The target is 1-acyl-sn-glycerol-3-phosphate acyltransferase from a Clostridiales bacterium.

Target sequence: MNAERQRKPRTWFYQFARLLLTPILALIYPCKLIGRENIDLQEPFILISNHQSMMDPLLLAIKFKRYEIHFIGKRELTSFKPLKWIVNHLHMVAVSRKASDLSAMRAATAVLREGHVLGIFPEGTRMHGVPMASIESGTSLIALRTHVPLLPVYITKRPKPFRWLKMVVAPPIPYEDLVGENVDKGASDELTKRIQRVYADLHEKYNKKTSVE

Starting binder sequence: QSPIYDGFLPSGVFIAKDKYGDLFYSDGKNMVSSPIDEKAFKVFLKRANKMKTLDEVKALFNKVKKELQ

Modelled complex:
Amino acid sequence: MNAERQRKPRTWFYQFARLLLTPILALIYPCKLIGRENIDLQEPFILISNHQSMMDPLLLAIKFKRYEIHFIGKRELTSFKPLKWIVNHLHMVAVSRKASDLSAMRAATAVLREGHVLGIFPEGTRMHGVPMASIESGTSLIALRTHVPLLPVYITKRPKPFRWLKMVVAPPIPYEDLVGENVDKGASDELTKRIQRVYADLHEKYNKKTSVE
Amino acid sequence: QSPIYDGFLPSGVFIAKDKYGDLFYSDGKNMVSSPIDEKAFKVFLKRANKMKTLDEVKALFNKVKKELQ
Repeated sequence: MNAERQRKPRTWFYQFARLLLTPILALIYPCKLIGRENIDLQEPFILISNHQSMMDPLLLAIKFKRYEIHFIGKRELTSFKPLKWIVNHLHMVAVSRKASDLSAMRAATAVLREGHVLGIFPEGTRMHGVPMASIESGTSLIALRTHVPLLPVYITKRPKPFRWLKMVVAPPIPYEDLVGENVDKGASDELTKRIQRVYADLHEKYNKKTSVE
Repeated sequence: QSPIYDGFLPSGVFIAKDKYGDLFYSDGKNMVSSPIDEKAFKVFLKRANKMKTLDEVKALFNKVKKELQ
């Protein structure tokens, strides 16, 4: 396995762990999935999501039952050993931002070249208030390099035990007009703006309906 | 398939290449990606050590790709 910090996938372990965790997590973190019809994509594709909690990768994994998602993200692991062990045996690509931002992009691109689903939290840090208000262009670079579908998922609020939340799947973001042989700053910035627009619209639509934010 | 490469140039530009011919380079602010084959990459890397800025590295990449078509 030459991908940086990426483990060789353990497909049977992933499916078995998901089977065991799904009823437990569904009980503790009840989650309504909206836009289920948008989840019928052929691998590879990029799943992007706003980042509210370290439970987010697990919640996405149990809701996207058809797929094994390979996540790229900051290393924010709990000291709670059973959870740490589970995360370490999932498809996690943990990368350092300081020395290897491009190495992380290379590793993420390789996941897609190998035909897998790539999960990204493009915010980089916990966002206060508006989702995707400040995102780095790495997600756009990966999408434009690989030309795969870009599927947005919106998590309406921080998961809390025994409190309902919504997970909203919007249609894939169109960007074929930006695709070229080379990926430059102009195309990357434009796709980043499209991502931001999608999340601004989702935030307005689903936060006004909940009336709690 | 070509070997994986990661490294800093003397200019401070970081270069990464995967085994599928995806080249990435950045000065920490701007990131650029292009396809490249192994022959072109070896020529590019050898000459890139003399470049001082990202713009020079971009220009070199385009020049090398054109020369090896």

All structures and binding changes described here are computed predictions, not laboratory measurements.

## Mutant 1: D6Q

The binder's Asp6, on strand 1, makes a hydrogen bond to target Ser103 and a salt bridge to target Arg106. With D6Q, predicted affinity decreases, so the starting design remains the baseline. The mutant cannot be placed reliably on the target, possibly because neutral glutamine gives up the charge pairing.

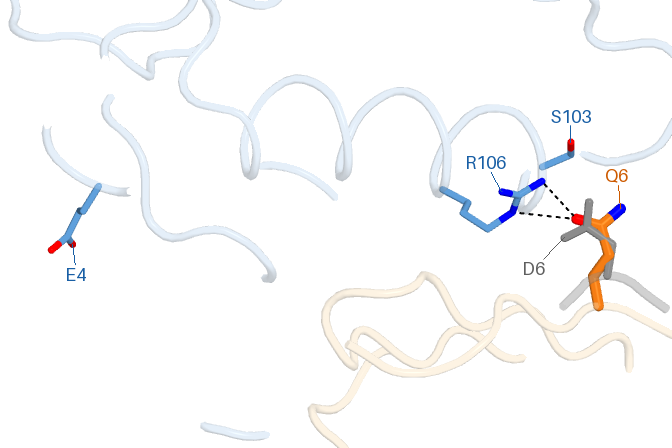
D6Q beside target Glu4, Ser103 and Arg106, with the old side chain gray, the new one orange and target residues blue. In every panel, a dashed line is a polar contact in that particular model; the text goes by what most predictions agree on, which may be fewer bonds.

## Mutant 2: F14A

Phe14, on binder strand 2, rests against target Leu102. F14A is favored by the calculation and becomes the baseline. Alanine only grazes Leu102, so added contact cannot explain the gain; removing the ring may let neighboring residues settle better.

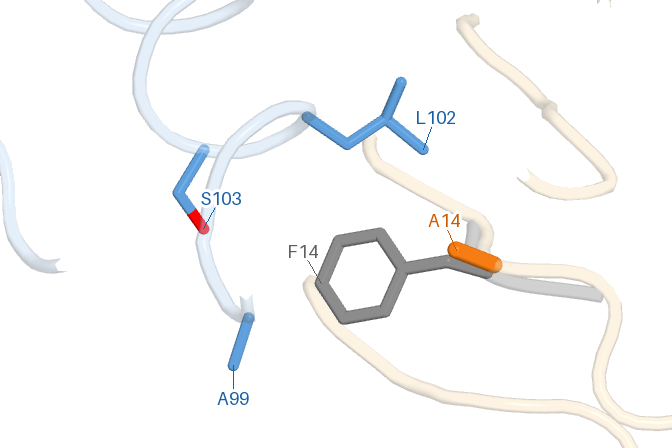
F14A near target Ala99, Leu102 and Ser103.

## Mutant 3: P35N/K65N

The binder's Pro35, on strand 4, packs against target Arg145 and Glu181, while its Lys65, on helix 2, forms a salt bridge with that glutamate. The double mutant is a poorer predicted binder and is dropped. Asn35 just brushes Arg145 and Asn65 has no lasting contact, losses that probably outweigh a new backbone hydrogen bond from binder Ser34 to Arg145.

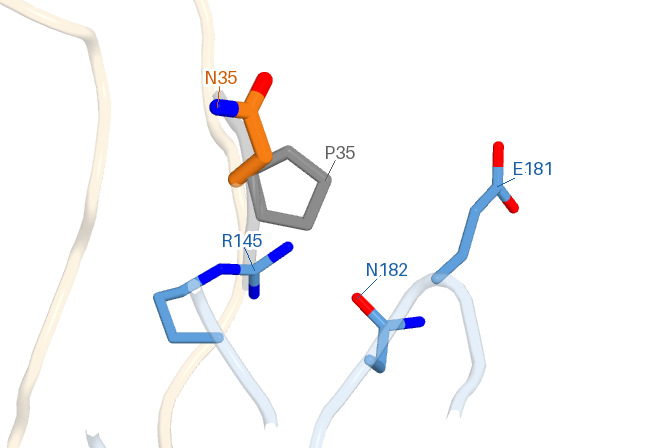
P35N with target Arg145, Glu181 and Asn182.

## Mutant 4: Y25L

Tyr25, on binder strand 3, makes only glancing contact with target Leu102. Y25L leaves predicted affinity essentially unchanged, and the baseline stands. Leucine's contact is equally faint, suggesting that the aromatic ring contributes little.

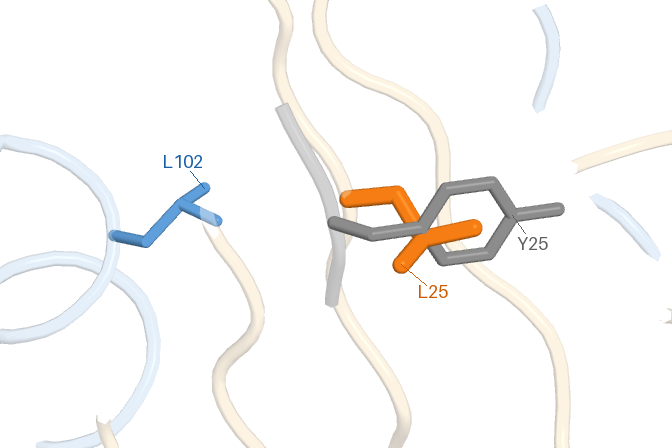
Y25L next to target Leu102.

## Mutant 5: F8T/A16D/D18S

On binder strand 2, Ala16 touches target Leu102 and Arg106, and Asp18 also meets Arg106; Phe8, on strand 1, has no steady partner. Predicted affinity increases, and all three mutations are carried forward.

Asp16 keeps alanine's contacts and adds a salt bridge to Arg106, Ser18 still meets that arginine, and Thr8 stays unengaged. Binder Met31 gains contact with target Asp101, and binder Asn62 hydrogen-bonds to target Asn182. Meanwhile, Arg106 loses its salt bridge to binder Asp6 and its packing with binder Phe24. Position 16 may be the better place for the arginine's acidic partner, though no mutation is tested alone.

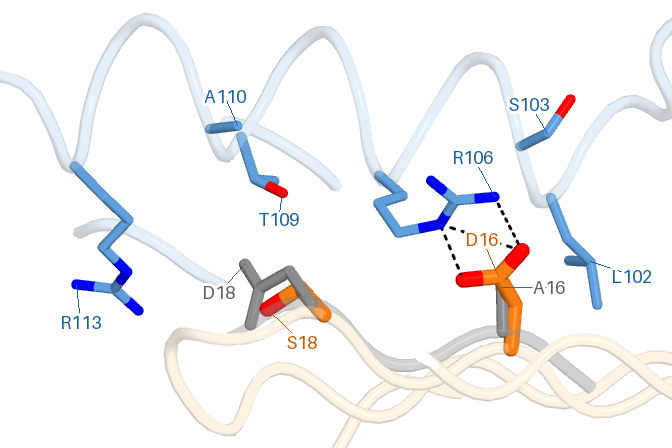
A16D/D18S facing target Leu102, Ser103, Arg106, Thr109, Ala110 and Arg113.

## Mutant 6: S34Y/K58Y

The binder's Ser34, on strand 4, hydrogen-bonds to target Asn182, and its Lys58, on helix 2, skims target Asp184. The calculation disfavors this pair, which is discarded. Tyr34 packs against Asn182 without the hydrogen bond, and Tyr58 finds no stable contact. Binder Phe24 regains target Arg106, but binder Ser33 stops packing against target Val183. This target loop may suit a small polar neighbor better than a ring.

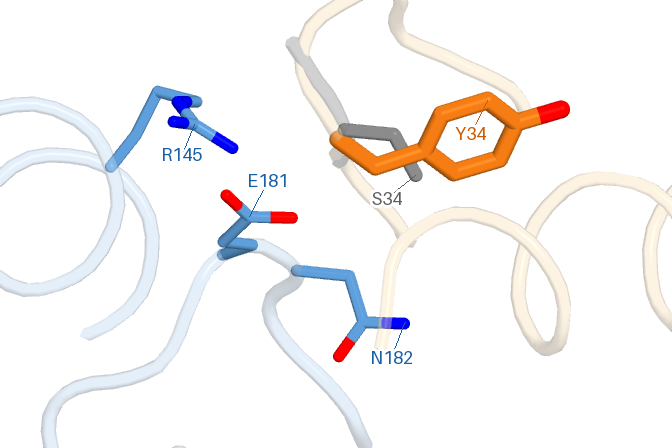
S34Y beside target Arg145, Glu181 and Asn182.

## Mutant 7: K58M

Binder Lys58, lightly touching target Asp184, now changes alone to methionine. The result is a poorer predicted binder, so lysine stays. Met58 grazes target Asn182 and Val183, and binder Asn62 loses its hydrogen bond to Asn182. That loss, or removing a positive charge near Asp184, could be responsible in this background.

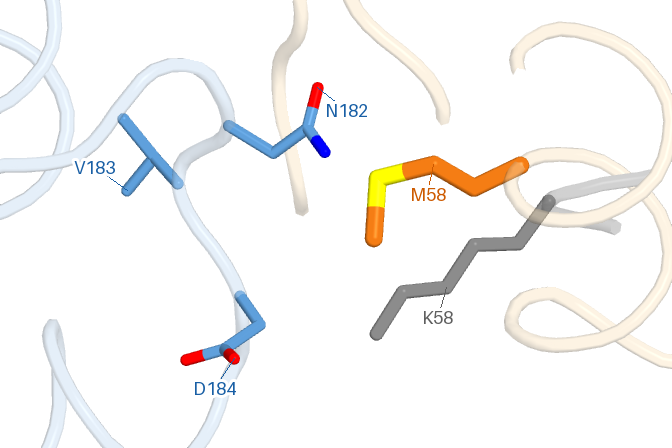
K58M near target Asn182, Val183 and Asp184.

## Mutant 8: K17D/F61Y

Lys17, on binder strand 2, just reaches target Arg106, while Phe61, on binder helix 2, lies against target Asn182. Predicted affinity decreases sharply, and neither mutation is kept. No dependable bound arrangement emerges, so contacts cannot show whether the charge reversal or the added hydroxyl matters more.

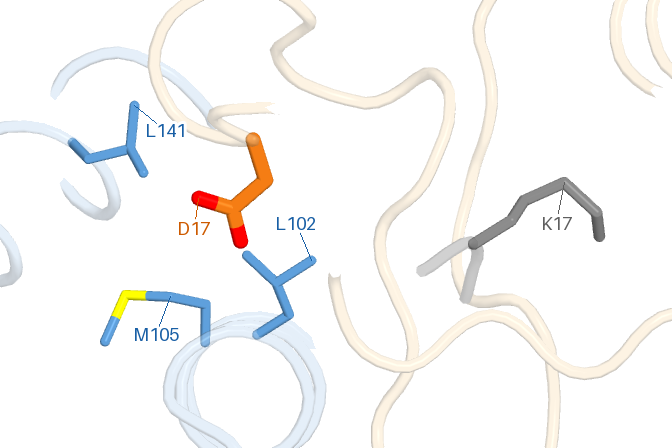
K17D overlaid on the earlier design's pose, with target Leu102, Met105 and Leu141.

## Mutant 9: P10K/G21N/P35A

In the binder, loop residue Pro10 and strand 3 residue Gly21 lack steady target contacts, whereas Pro35 meets target Arg145 and Glu181. This mutant is strongly disfavored by the calculation and is set aside. Its placement is uncertain. Proline restricts the backbone and glycine permits unusual turns, so replacing them may disturb the binder's shape.

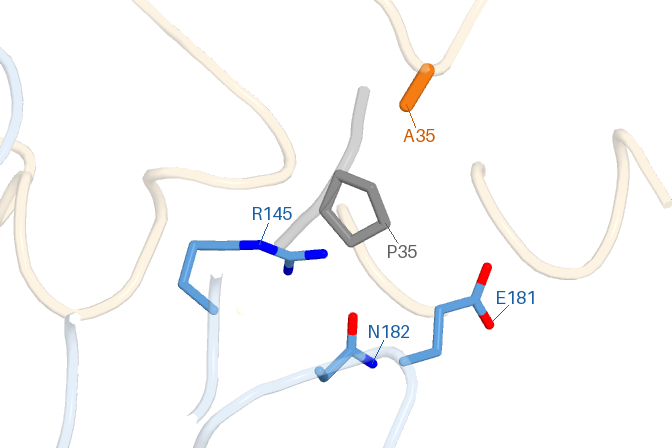
P35A superimposed on the earlier design's pose, with target Arg145, Glu181 and Asn182.

## Mutant 10: D16E/Y25V/K58H

Binder Asp16 packs against target Leu102 and Arg106 and pairs with the arginine's charge; binder Tyr25 and Lys58 skim target Leu102 and Asp184, respectively. The triple mutant is a much poorer predicted binder, leaving the baseline intact.

Glu16 retains the salt bridge and adds a hydrogen bond to target Ser103, but stops packing against Arg106. Val25 remains peripheral, and His58 meets target Asn182 and Asp184. Arg106 exchanges binder Ile4 for binder Gln1, Pro3 and Phe24. The contacts do not readily explain so large a decline, though the longer acid may fit less well.

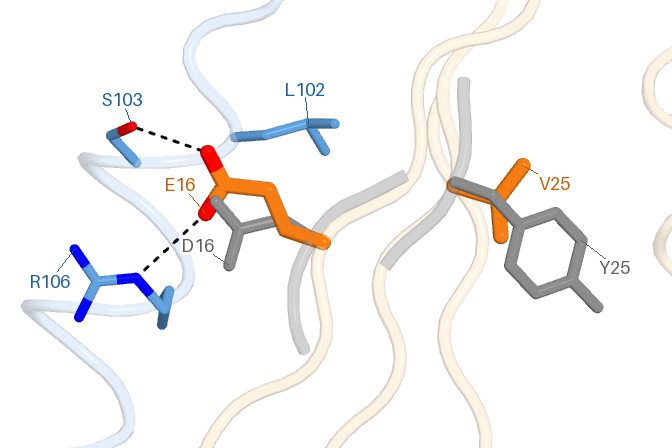
D16E/Y25V with target Leu102, Ser103 and Arg106.

## Mutant 11: K58M/F61V/N62Q

Along binder helix 2, Lys58 grazes target Asp184, Phe61 rests against target Asn182, and Asn62 hydrogen-bonds to that same asparagine. Together the mutations give a better predicted binder and a new baseline. Met58 now packs against Asn182, Val61 disengages, and Gln62 preserves the hydrogen bond. Since K58M alone is disfavored, context appears important: the smaller valine may make room for methionine while the longer glutamine keeps its partner within reach.

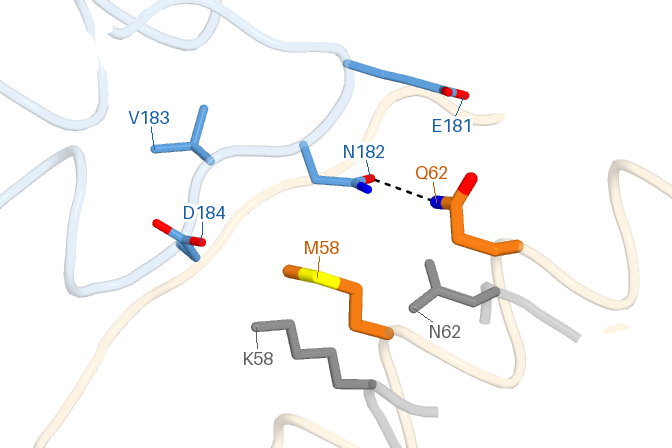
K58M/N62Q alongside target Glu181, Asn182, Val183 and Asp184.

## Mutant 12: D16Y/P35G

These mutations replace binder Asp16, which contacts target Leu102 and Arg106, and binder Pro35, which contacts target Arg145 and Glu181. A large decrease in predicted affinity follows, and both are dropped. Tyr16 keeps the packing but cannot form the salt bridge, and Gly35 hardly reaches its partners. The binder shifts: its Ser18 leaves Arg106, and its Tyr20 loses packing with target Ala110 and a hydrogen bond to target Glu114. Lost charge and added flexibility may both contribute.

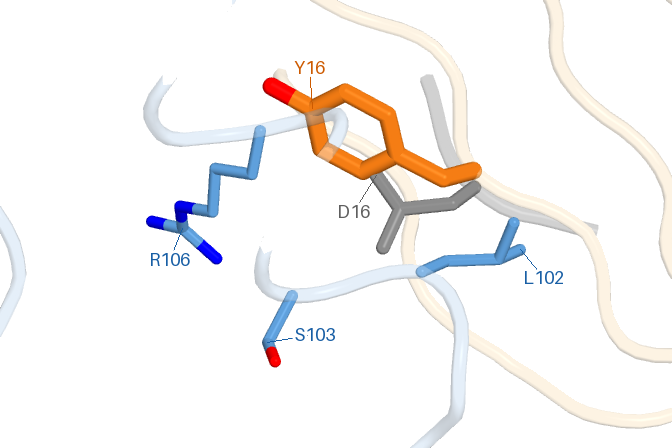
D16Y near target Leu102, Ser103 and Arg106.

## Mutant 13: S18D/N30D/P35N

Binder Ser18 meets target Arg106, binder loop residue Asn30 meets target Lys185, and binder Pro35 meets target Arg145 and Glu181. The calculation shows no clear preference, so the baseline holds. Asp18 stays against Arg106, Asp30 adds a salt bridge to Lys185, and Asn35 hydrogen-bonds to Glu181, backbone to backbone. Binder Asp22 and Gln62 gain packing with target Thr109 and Asn182, respectively. These additions may merely offset the loss of proline's packing.

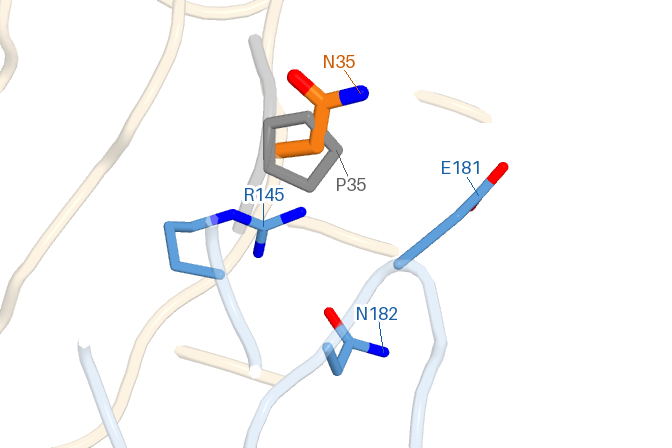
P35N beside target Arg145, Glu181 and Asn182.

## Mutant 14: I4V

Ile4, in a binder loop, leans on target Arg106. Predicted affinity is about the same with I4V, and isoleucine is retained. Valine makes the same contact, so the extra carbon seems dispensable.

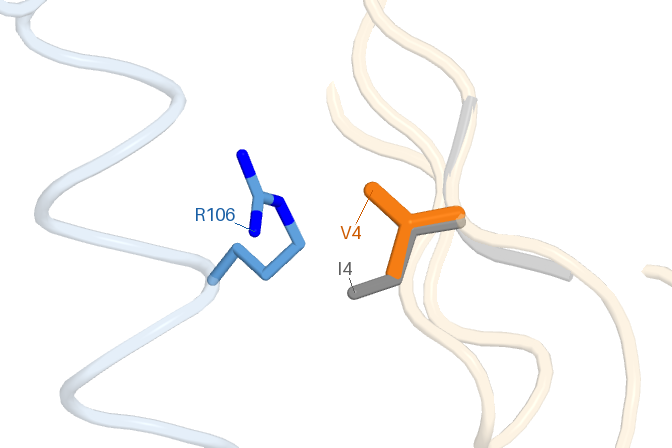
I4V next to target Arg106.

## Mutant 15: I15Y/Y25L

Ile15 and Tyr25, on binder strands 2 and 3, each brush target Leu102. The calculation favors the double mutant, making it the baseline. Both new side chains remain marginal to Leu102, leaving the gain unexplained by contacts. Y25L alone is neutral on an earlier baseline, which points to Tyr15 or the combination, perhaps through packing within the binder.

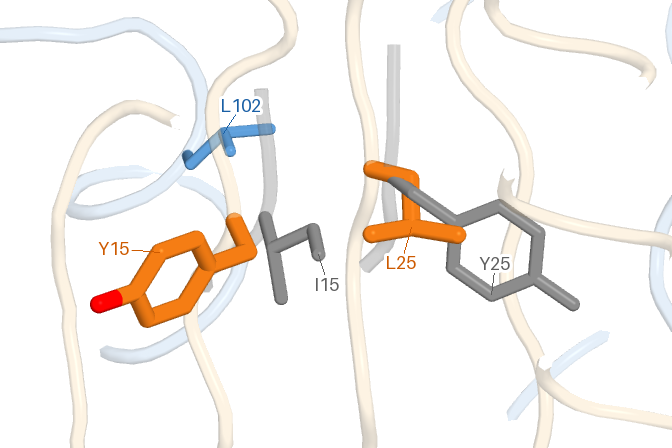
I15Y/Y25L with target Leu102.

## Mutant 16: S18E/K65N

The binder's Ser18 sits against target Arg106, and its Lys65 forms a salt bridge with target Glu181. Replacing both greatly decreases predicted affinity, and the mutant is discarded. Neither new residue holds a target contact. Binder Ala14, Phe24 and Ser33 gain packing, but binder Ile4 leaves Arg106, binder Asp16 leaves target Leu102, and binder Gln62 loses its hydrogen bond. Both mutants containing K65N are disfavored, suggesting that its salt bridge matters, although neither isolates it.

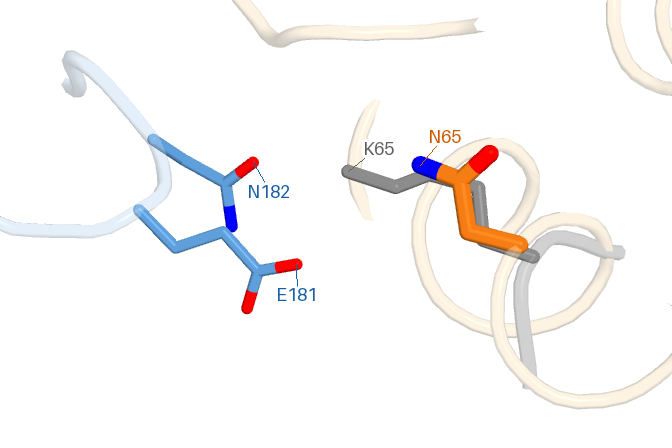
K65N near target Glu181 and Asn182.

## Mutant 17: P10D/M31L/Q62E

Met31, on binder strand 4, nestles among target Asp101, Leu102, Met105 and Leu141. Binder Gln62 hydrogen-bonds to target Asn182, while binder Pro10 has no steady partner. This is a far poorer predicted binder, and it is not adopted. With no reliable complex to inspect, explanations are tentative: branched leucine may fit poorly, Glu62 may repel nearby target acids, or Asp10 may loosen its loop.

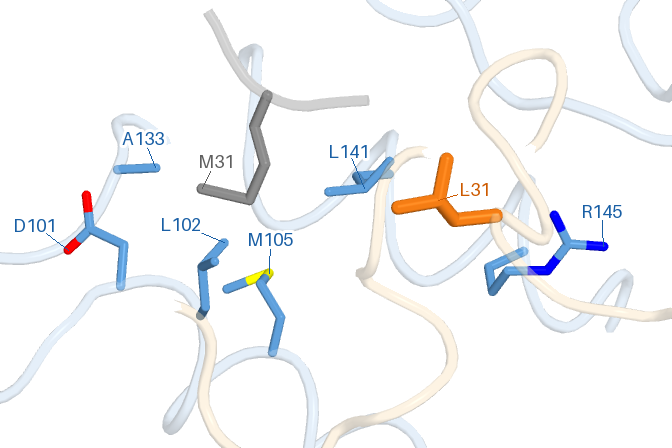
M31L overlaid on the earlier design's pose, with target Asp101, Leu102, Met105, Ala133, Leu141 and Arg145.

## What the predictions favor

The best design overall is mutant 15, carrying F8T/F14A/I15Y/A16D/D18S/Y25L/K58M/F61V/N62Q. It is a far better predicted binder than the start, with a confidently modelled interface.

Final binder sequence: QSPIYDGTLPSGVAYDKSKYGDLFLSDGKNMVSSPIDEKAFKVFLKRANKMKTLDEVMALVQKVKKELQ

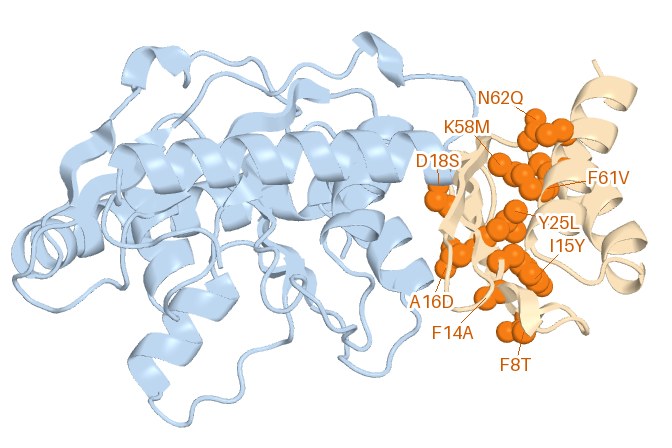
The final complex, with the target pale blue, the binder pale orange and side chains that differ from the start as orange spheres.

Against the target's helices, the predictions favor short acids facing arginines: binder Asp16 pairs with target Arg106, and binder Asp22 with target Arg113 and Arg145. The binder's hydrophobic Phe24 and Met31 together cover target Leu102, Met105 and Leu141, while its Tyr20 supplies ring packing and a hydrogen bond to target Glu114. Alanine is preferred to phenylalanine at binder position 14.

Along the target's Glu181 to Lys185 loop, the favored binder uses the Ser33 backbone to bond with target Val183. Its polar Ser34 and Gln62 hydrogen-bond to target Asn182, with Met58 packed alongside, and its Pro35 and positively charged Lys65 hold target Glu181.

The predictions argue against binder Met58 without its accompanying helix mutations. They also disfavor mutants that enlarge binder residue 16 or 34, remove the charge at 65, or replace prolines and glycine together, though this evidence comes only from combined mutations.